Designing an antibody Fv against a bacterial transcriptional repressor

Target, a bacterial transcriptional repressor (possibly a single domain): MTENIATSQLDPADLLRQAGLRVTAGRVAVIKHLQSNPHTNADNLLIHVRQEIGAMSRQAMYDALHALADAGVVRVAQLDQRSVLYEINHGDNHHHLVCRSCGQIEDVPCAIGHAPCLEPVIDHGFLVDEAEVIYRGTCASCLAAAK

Starting Fv, with VH and VL each numbered sequentially: VH: EVKLHQSGAELVNPGASVKISCKAPGYNFLQYKTEWVKQRPGHGLEWIGEIFPADGKTNYNEKFKDKATFTADTSSNTAYMQLSSLTSDDSAVYYCAKGRTIYWGQGTTVTVSS VL: DIELTQSPSSMYASLGERVTITCKASQDIDNNLNWFQQKPGKSPKTLIYHADNLMDGVPSRFSGSGSGQDYSLIISSLEFEDMGIYYCLQYDERPHTFGGGTKLELK

All structures and effects on binding described here are computed predictions, not measurements.

The first mutant is VH Tyr32Lys, and it ranks better than the starting design. In CDR-H1, the tyrosine simply rests against target Asp70. Lysine keeps that contact and adds hydrogen bonds to the backbone of target Ala69 and Asp70. These lie near the end of a helix, where exposed carbonyls suit a positive amino group, which may explain the gain. Next door, VH Gln31 shifts from target Ala69 and Val74 toward Arg75 and Val76. This becomes the best design so far.

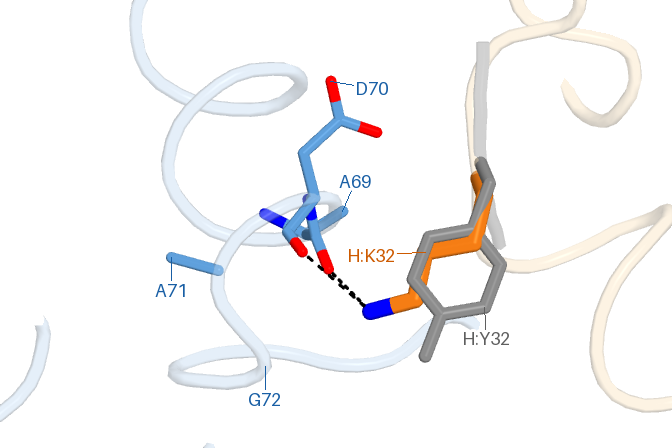
VH Tyr32Lys beside target Ala69, Asp70 and Ala71, with the old side chain gray, the new one orange and target residues blue. The close-ups each come from a single predicted structure, whose polar contacts are dashed; the discussion ignores those that don't recur across predictions.

With VH Gln31Met/Lys33Asn/Arg100His added, the predicted effect is strongly negative. The mutant has no reliable docked position, so only the old contacts can guide us. VH Gln31 lies along a target strand and hydrogen-bonds to the Val76 backbone, VH Lys33 forms a salt bridge with target Asp70, and VH Arg100 in CDR-H3 touches target Asp70 and Ala71. Removing positive charge around that aspartate is a plausible cause, though the substitutions cannot be judged separately.

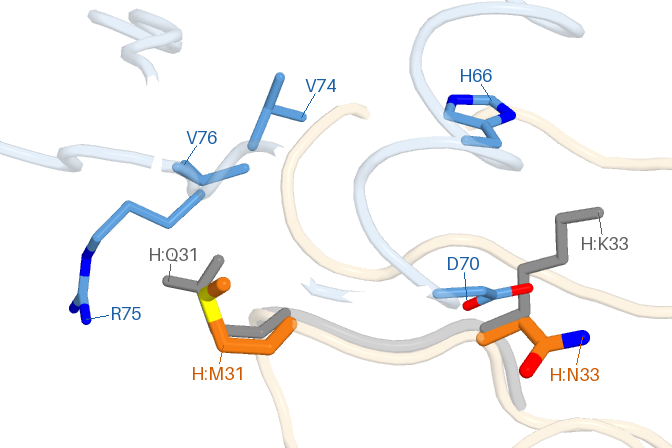
VH Gln31Met/Lys33Asn overlaid on the earlier pose, near target His66, Asp70, Arg75 and Val76.

VH Asp55Ala/Asn59Asp with VL His50Asn scores far below the best design so far, and the model cannot place it with confidence. VH Asp55 in CDR-H2 normally sits against target Tyr62 and hydrogen-bonds to His66 and Tyr86, bonds that an alanine side chain cannot make. VH Asn59 and VL His50 only graze the target, making Asp55 the obvious suspect, but the new aspartate at VH 59 could also be repelled by target Asp63.

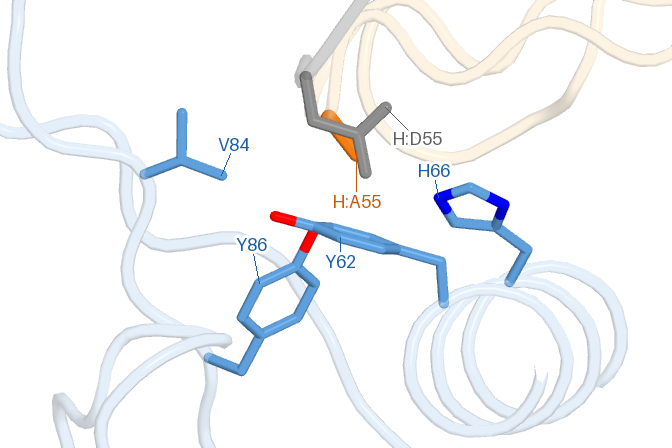
VH Asp55Ala overlaid on the earlier pose, near target Tyr62, His66 and Tyr86.

Combining VH Lys57Tyr with VL Asn32Gln is predicted to be helpful. The CDR-H2 lysine packs against target Tyr62 and His66, but its charge is close to target Arg58. Tyrosine removes that like-charge pairing, keeps the packing and adds a hydrogen bond to target Gln59. In CDR-L1, the longer glutamine hydrogen-bonds to the backbone of target Gly20, a loop residue that asparagine only brushes. Either substitution could account for the gain, and both are carried forward.

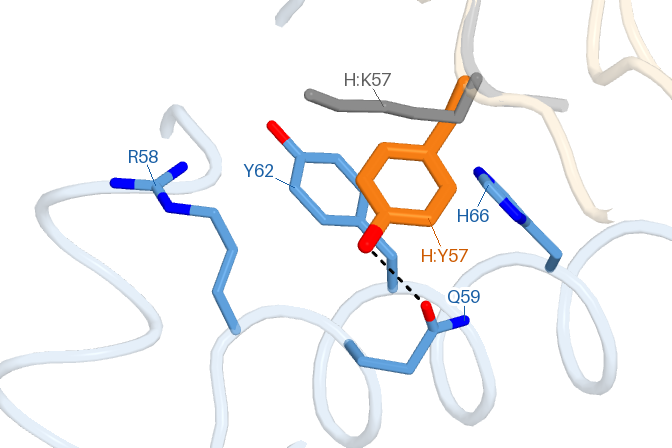
VH Lys57Tyr among target Arg58, Gln59, Tyr62 and His66.

The next mutant, VH Phe52Val/Asp55Gly/Tyr57Asn, ranks much worse and yields no trustworthy complex. In the parent, VH Phe52 covers target His66, Ala69 and Val76, bridging helix and strand, while VH Asp55 and Tyr57 also engage that histidine. Shrinking all three probably strips CDR-H2 of both its packing surface and its polar anchor.

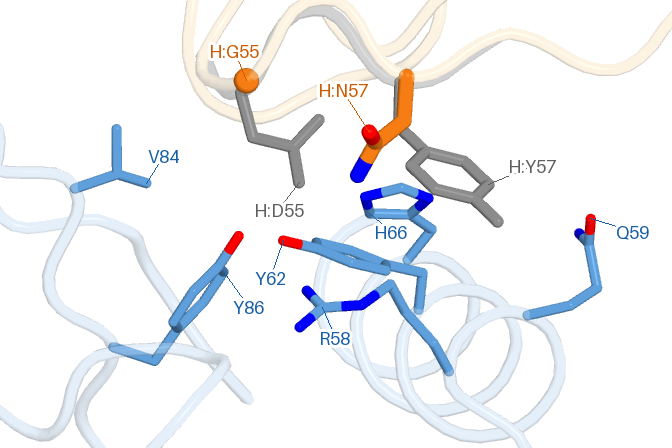
VH Asp55Gly/Tyr57Asn overlaid on the earlier pose, near target Gln59, Tyr62, His66 and Tyr86.

VH Tyr27Gly/Phe52Gly is predicted to be very harmful. VH Tyr27 has only a glancing contact with target Glu130 to lose. At VH 52, however, glycine gives up target Ala69 and Val76 and hardly reaches His66, and VH Tyr57 comes away from that histidine too. New contacts from VH Leu30 to target Val76 and from VH Asn59 to target Asp63 do not compensate. The missing phenyl ring is the likelier cause.

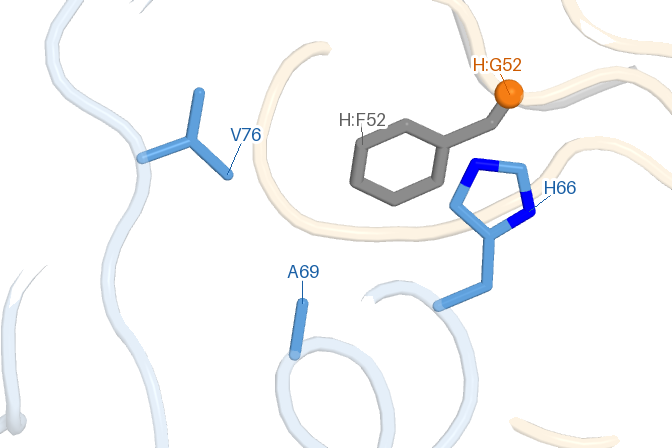
VH Phe52Gly facing target His66, Ala69 and Val76.

On its own, VH Lys33Arg ranks about level with the best design so far. Arginine reproduces the lysine's packing on target His66 and Asp70, along with the backbone hydrogen bond and salt bridge to Asp70. Either long, positive side chain seems to serve, and the lysine stays.

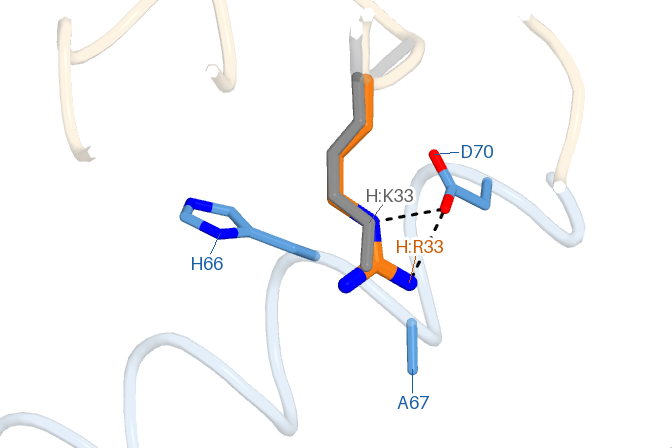
VH Lys33Arg next to target His66, Ala67 and Asp70.

For VH Lys32Leu/Lys33Tyr, the predicted effect is negative. Leucine still touches target Asp70 but cannot replace the lysine's hydrogen bonds to the helix backbone. Tyrosine gains a hydrogen bond to target His66 while giving up the Asp70 salt bridge, and several neighboring contacts also drop out. Since the aspartate remains covered, the result suggests that this patch needs positive charge as well as a good fit.

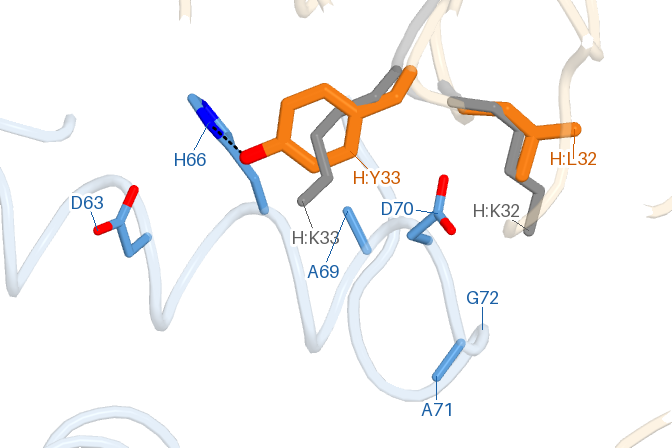
VH Lys32Leu/Lys33Tyr around target His66, Ala69 and Asp70.

VH Tyr27Gly/Tyr57His is predicted to be harmless, with no clear gain, and is not kept. Histidine preserves the hydrogen bond to target Gln59 and the packing on Tyr62 and His66, so a smaller polar ring appears adequate at VH 57. Position 27 in VH remains at the fringe, near target Glu130. Glycine being tolerated there strengthens the case that Phe52Gly drove the earlier drop.

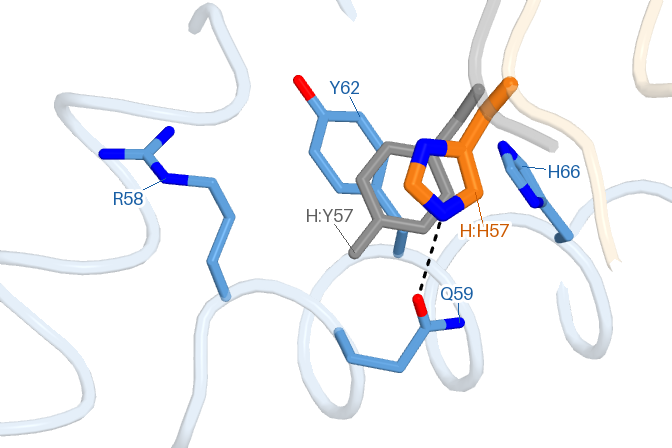
VH Tyr57His among target Arg58, Gln59, Tyr62 and His66.

Next comes VH Gln31Phe/Phe52Thr/Tyr57Trp, which scores far below the best design so far. Its docking is too uncertain to read new contacts. The substitutions remove the ring over target His66, Ala69 and Val76, and put bulkier groups where VH Gln31 and Tyr57 make hydrogen bonds. Extra aromatic surface elsewhere apparently cannot stand in for VH Phe52, though the added bulk may itself be a problem.

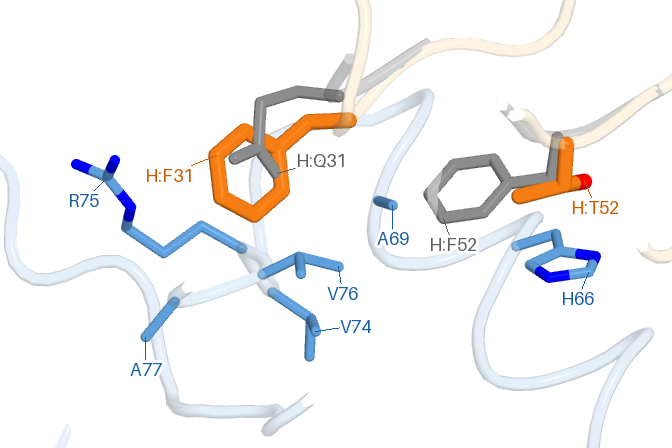
VH Gln31Phe/Phe52Thr overlaid on the earlier pose, near target His66, Ala69, Arg75 and Val76.

VH Gln31Asn/Lys33Arg together with VL His96Arg ranks better, and all three go into the best design so far. The shorter VH Asn31 keeps the contact with target Arg75 and the hydrogen bond to the Val76 backbone, and VH Arg33 holds the Asp70 salt bridge. Neither histidine nor arginine at VL 96, in CDR-L3, touches the target consistently. VH Tyr27 gains a hydrogen bond to target Asn89, while VH Lys32 loses its bond to target Ala69 and VH Tyr57 its bond to target Gln59. These contacts do not clearly explain the improvement. Lys33Arg was neutral alone, which points to the other substitutions or to the combination.

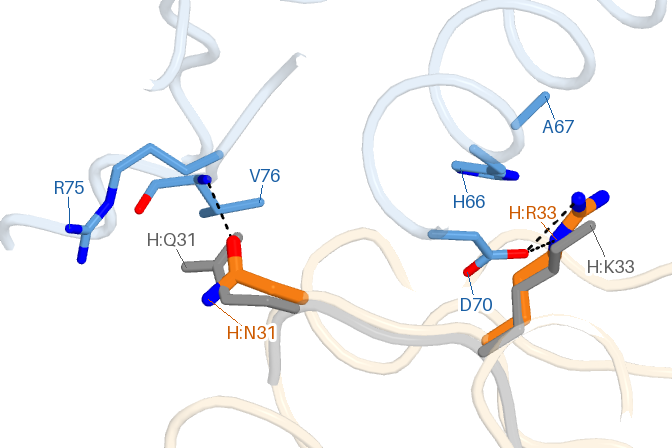
VH Gln31Asn/Lys33Arg near target His66, Asp70, Arg75 and Val76.

The predicted effect of VH Phe52Ser/Arg100Val with VL Arg94Trp is strongly negative, and no convincing binding mode emerges. Along with the central phenyl ring, this mutant loses the arginine lying against target Asp70 and Ala71 and the salt bridge from VL Arg94 to target Asp63. Each loss could matter, but their shares are unknown.

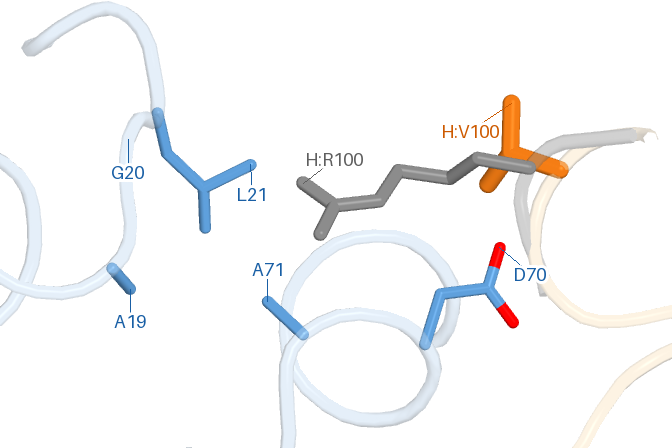
VH Arg100Val overlaid on the earlier pose, near target Gly20, Leu21, Asp70 and Ala71.

VH Asp55Arg/Tyr57Ser ranks far worse, again without a dependable model of the complex. A long, positive side chain replaces the compact acceptor that serves target His66 and Tyr86, and serine is probably too small to cover target Gln59, Tyr62 and His66. Every mutant lacking VH Asp55 has dropped sharply, although always with other substitutions present.

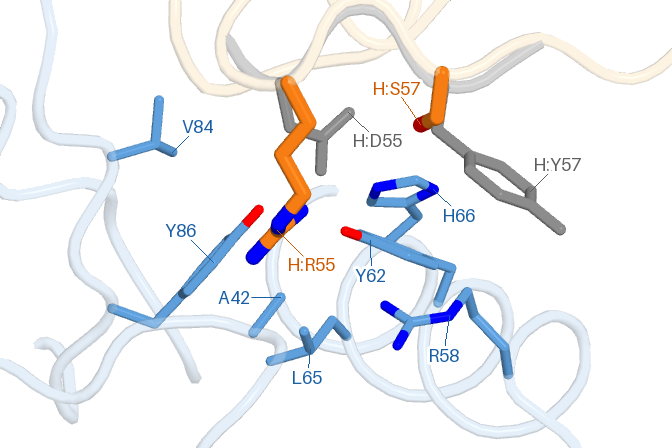
VH Asp55Arg/Tyr57Ser overlaid on the earlier pose, near target Arg58, Tyr62, His66 and Tyr86.

VH Phe52Tyr scores below the best design so far. The ring still meets target His66 and Ala69 but no longer packs on Val76. Elsewhere, VH Asn59 loses a hydrogen bond to target Gln59, and VH Lys32 regains packing on target Asp70. The added hydroxyl probably fits poorly on this partly nonpolar patch. As a lone substitution, it is the cleanest evidence that the position prefers phenylalanine.

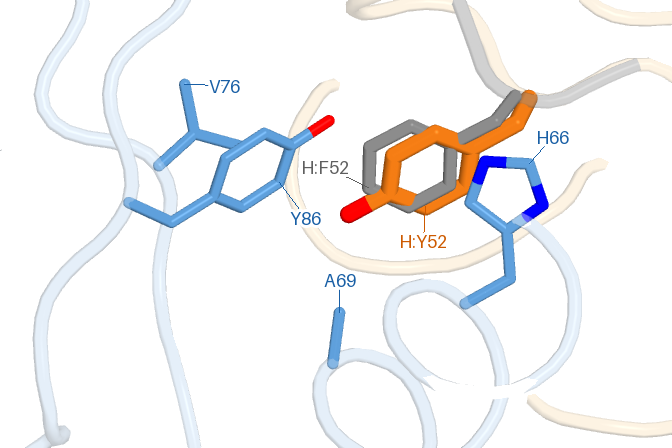
VH Phe52Tyr among target His66, Ala69, Val76 and Tyr86.

The best design overall carries VH Gln31Asn/Tyr32Lys/Lys33Arg/Lys57Tyr and VL Asn32Gln/His96Arg. It ranks far better than the starting Fv, and its interface is predicted with confidence.

Its sequence is: VH: EVKLHQSGAELVNPGASVKISCKAPGYNFLNKRTEWVKQRPGHGLEWIGEIFPADGYTNYNEKFKDKATFTADTSSNTAYMQLSSLTSDDSAVYYCAKGRTIYWGQGTTVTVSS VL: DIELTQSPSSMYASLGERVTITCKASQDIDNQLNWFQQKPGKSPKTLIYHADNLMDGVPSRFSGSGSGQDYSLIISSLEFEDMGIYYCLQYDERPRTFGGGTKLELK

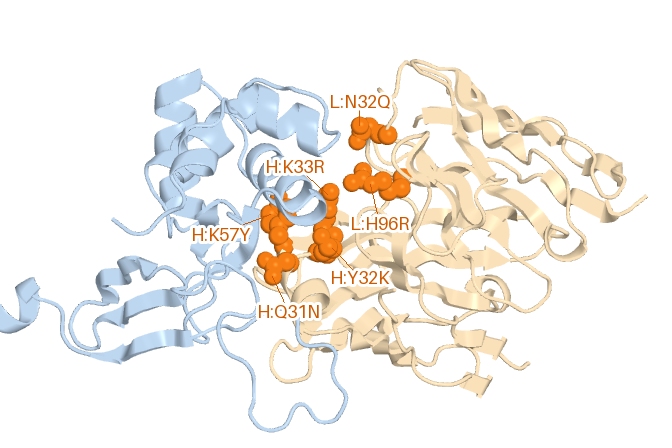
The final complex, with the target pale blue, the Fv pale orange and side chains that differ from the start as orange spheres.

The predictions favor a binder centered on the target helix that carries Tyr62, His66 and Asp70. Around target Asp70 they favor positive charge, with lysine at VH 32, lysine or arginine at VH 33, and probably arginine at VH 100. They favor phenylalanine at VH 52 over target His66, Ala69 and Val76, and an uncharged polar ring at VH 57 against target Tyr62. Mutants with several substitutions suggest keeping aspartate at VH 55 for target His66 and Tyr86, and a small amide at VH 31 beside the target strand.

The light chain's modelled contacts are less well tested: VL Gln32 and His50 reach the target Gly20 backbone, VL Asp92 pairs with target Arg22, and VL Arg94 with target Asp63. The predictions argue against shrinking or hydroxylating VH Phe52, stripping charge from the partners of target Asp70 and, more tentatively, placing positive side chains near target Arg58.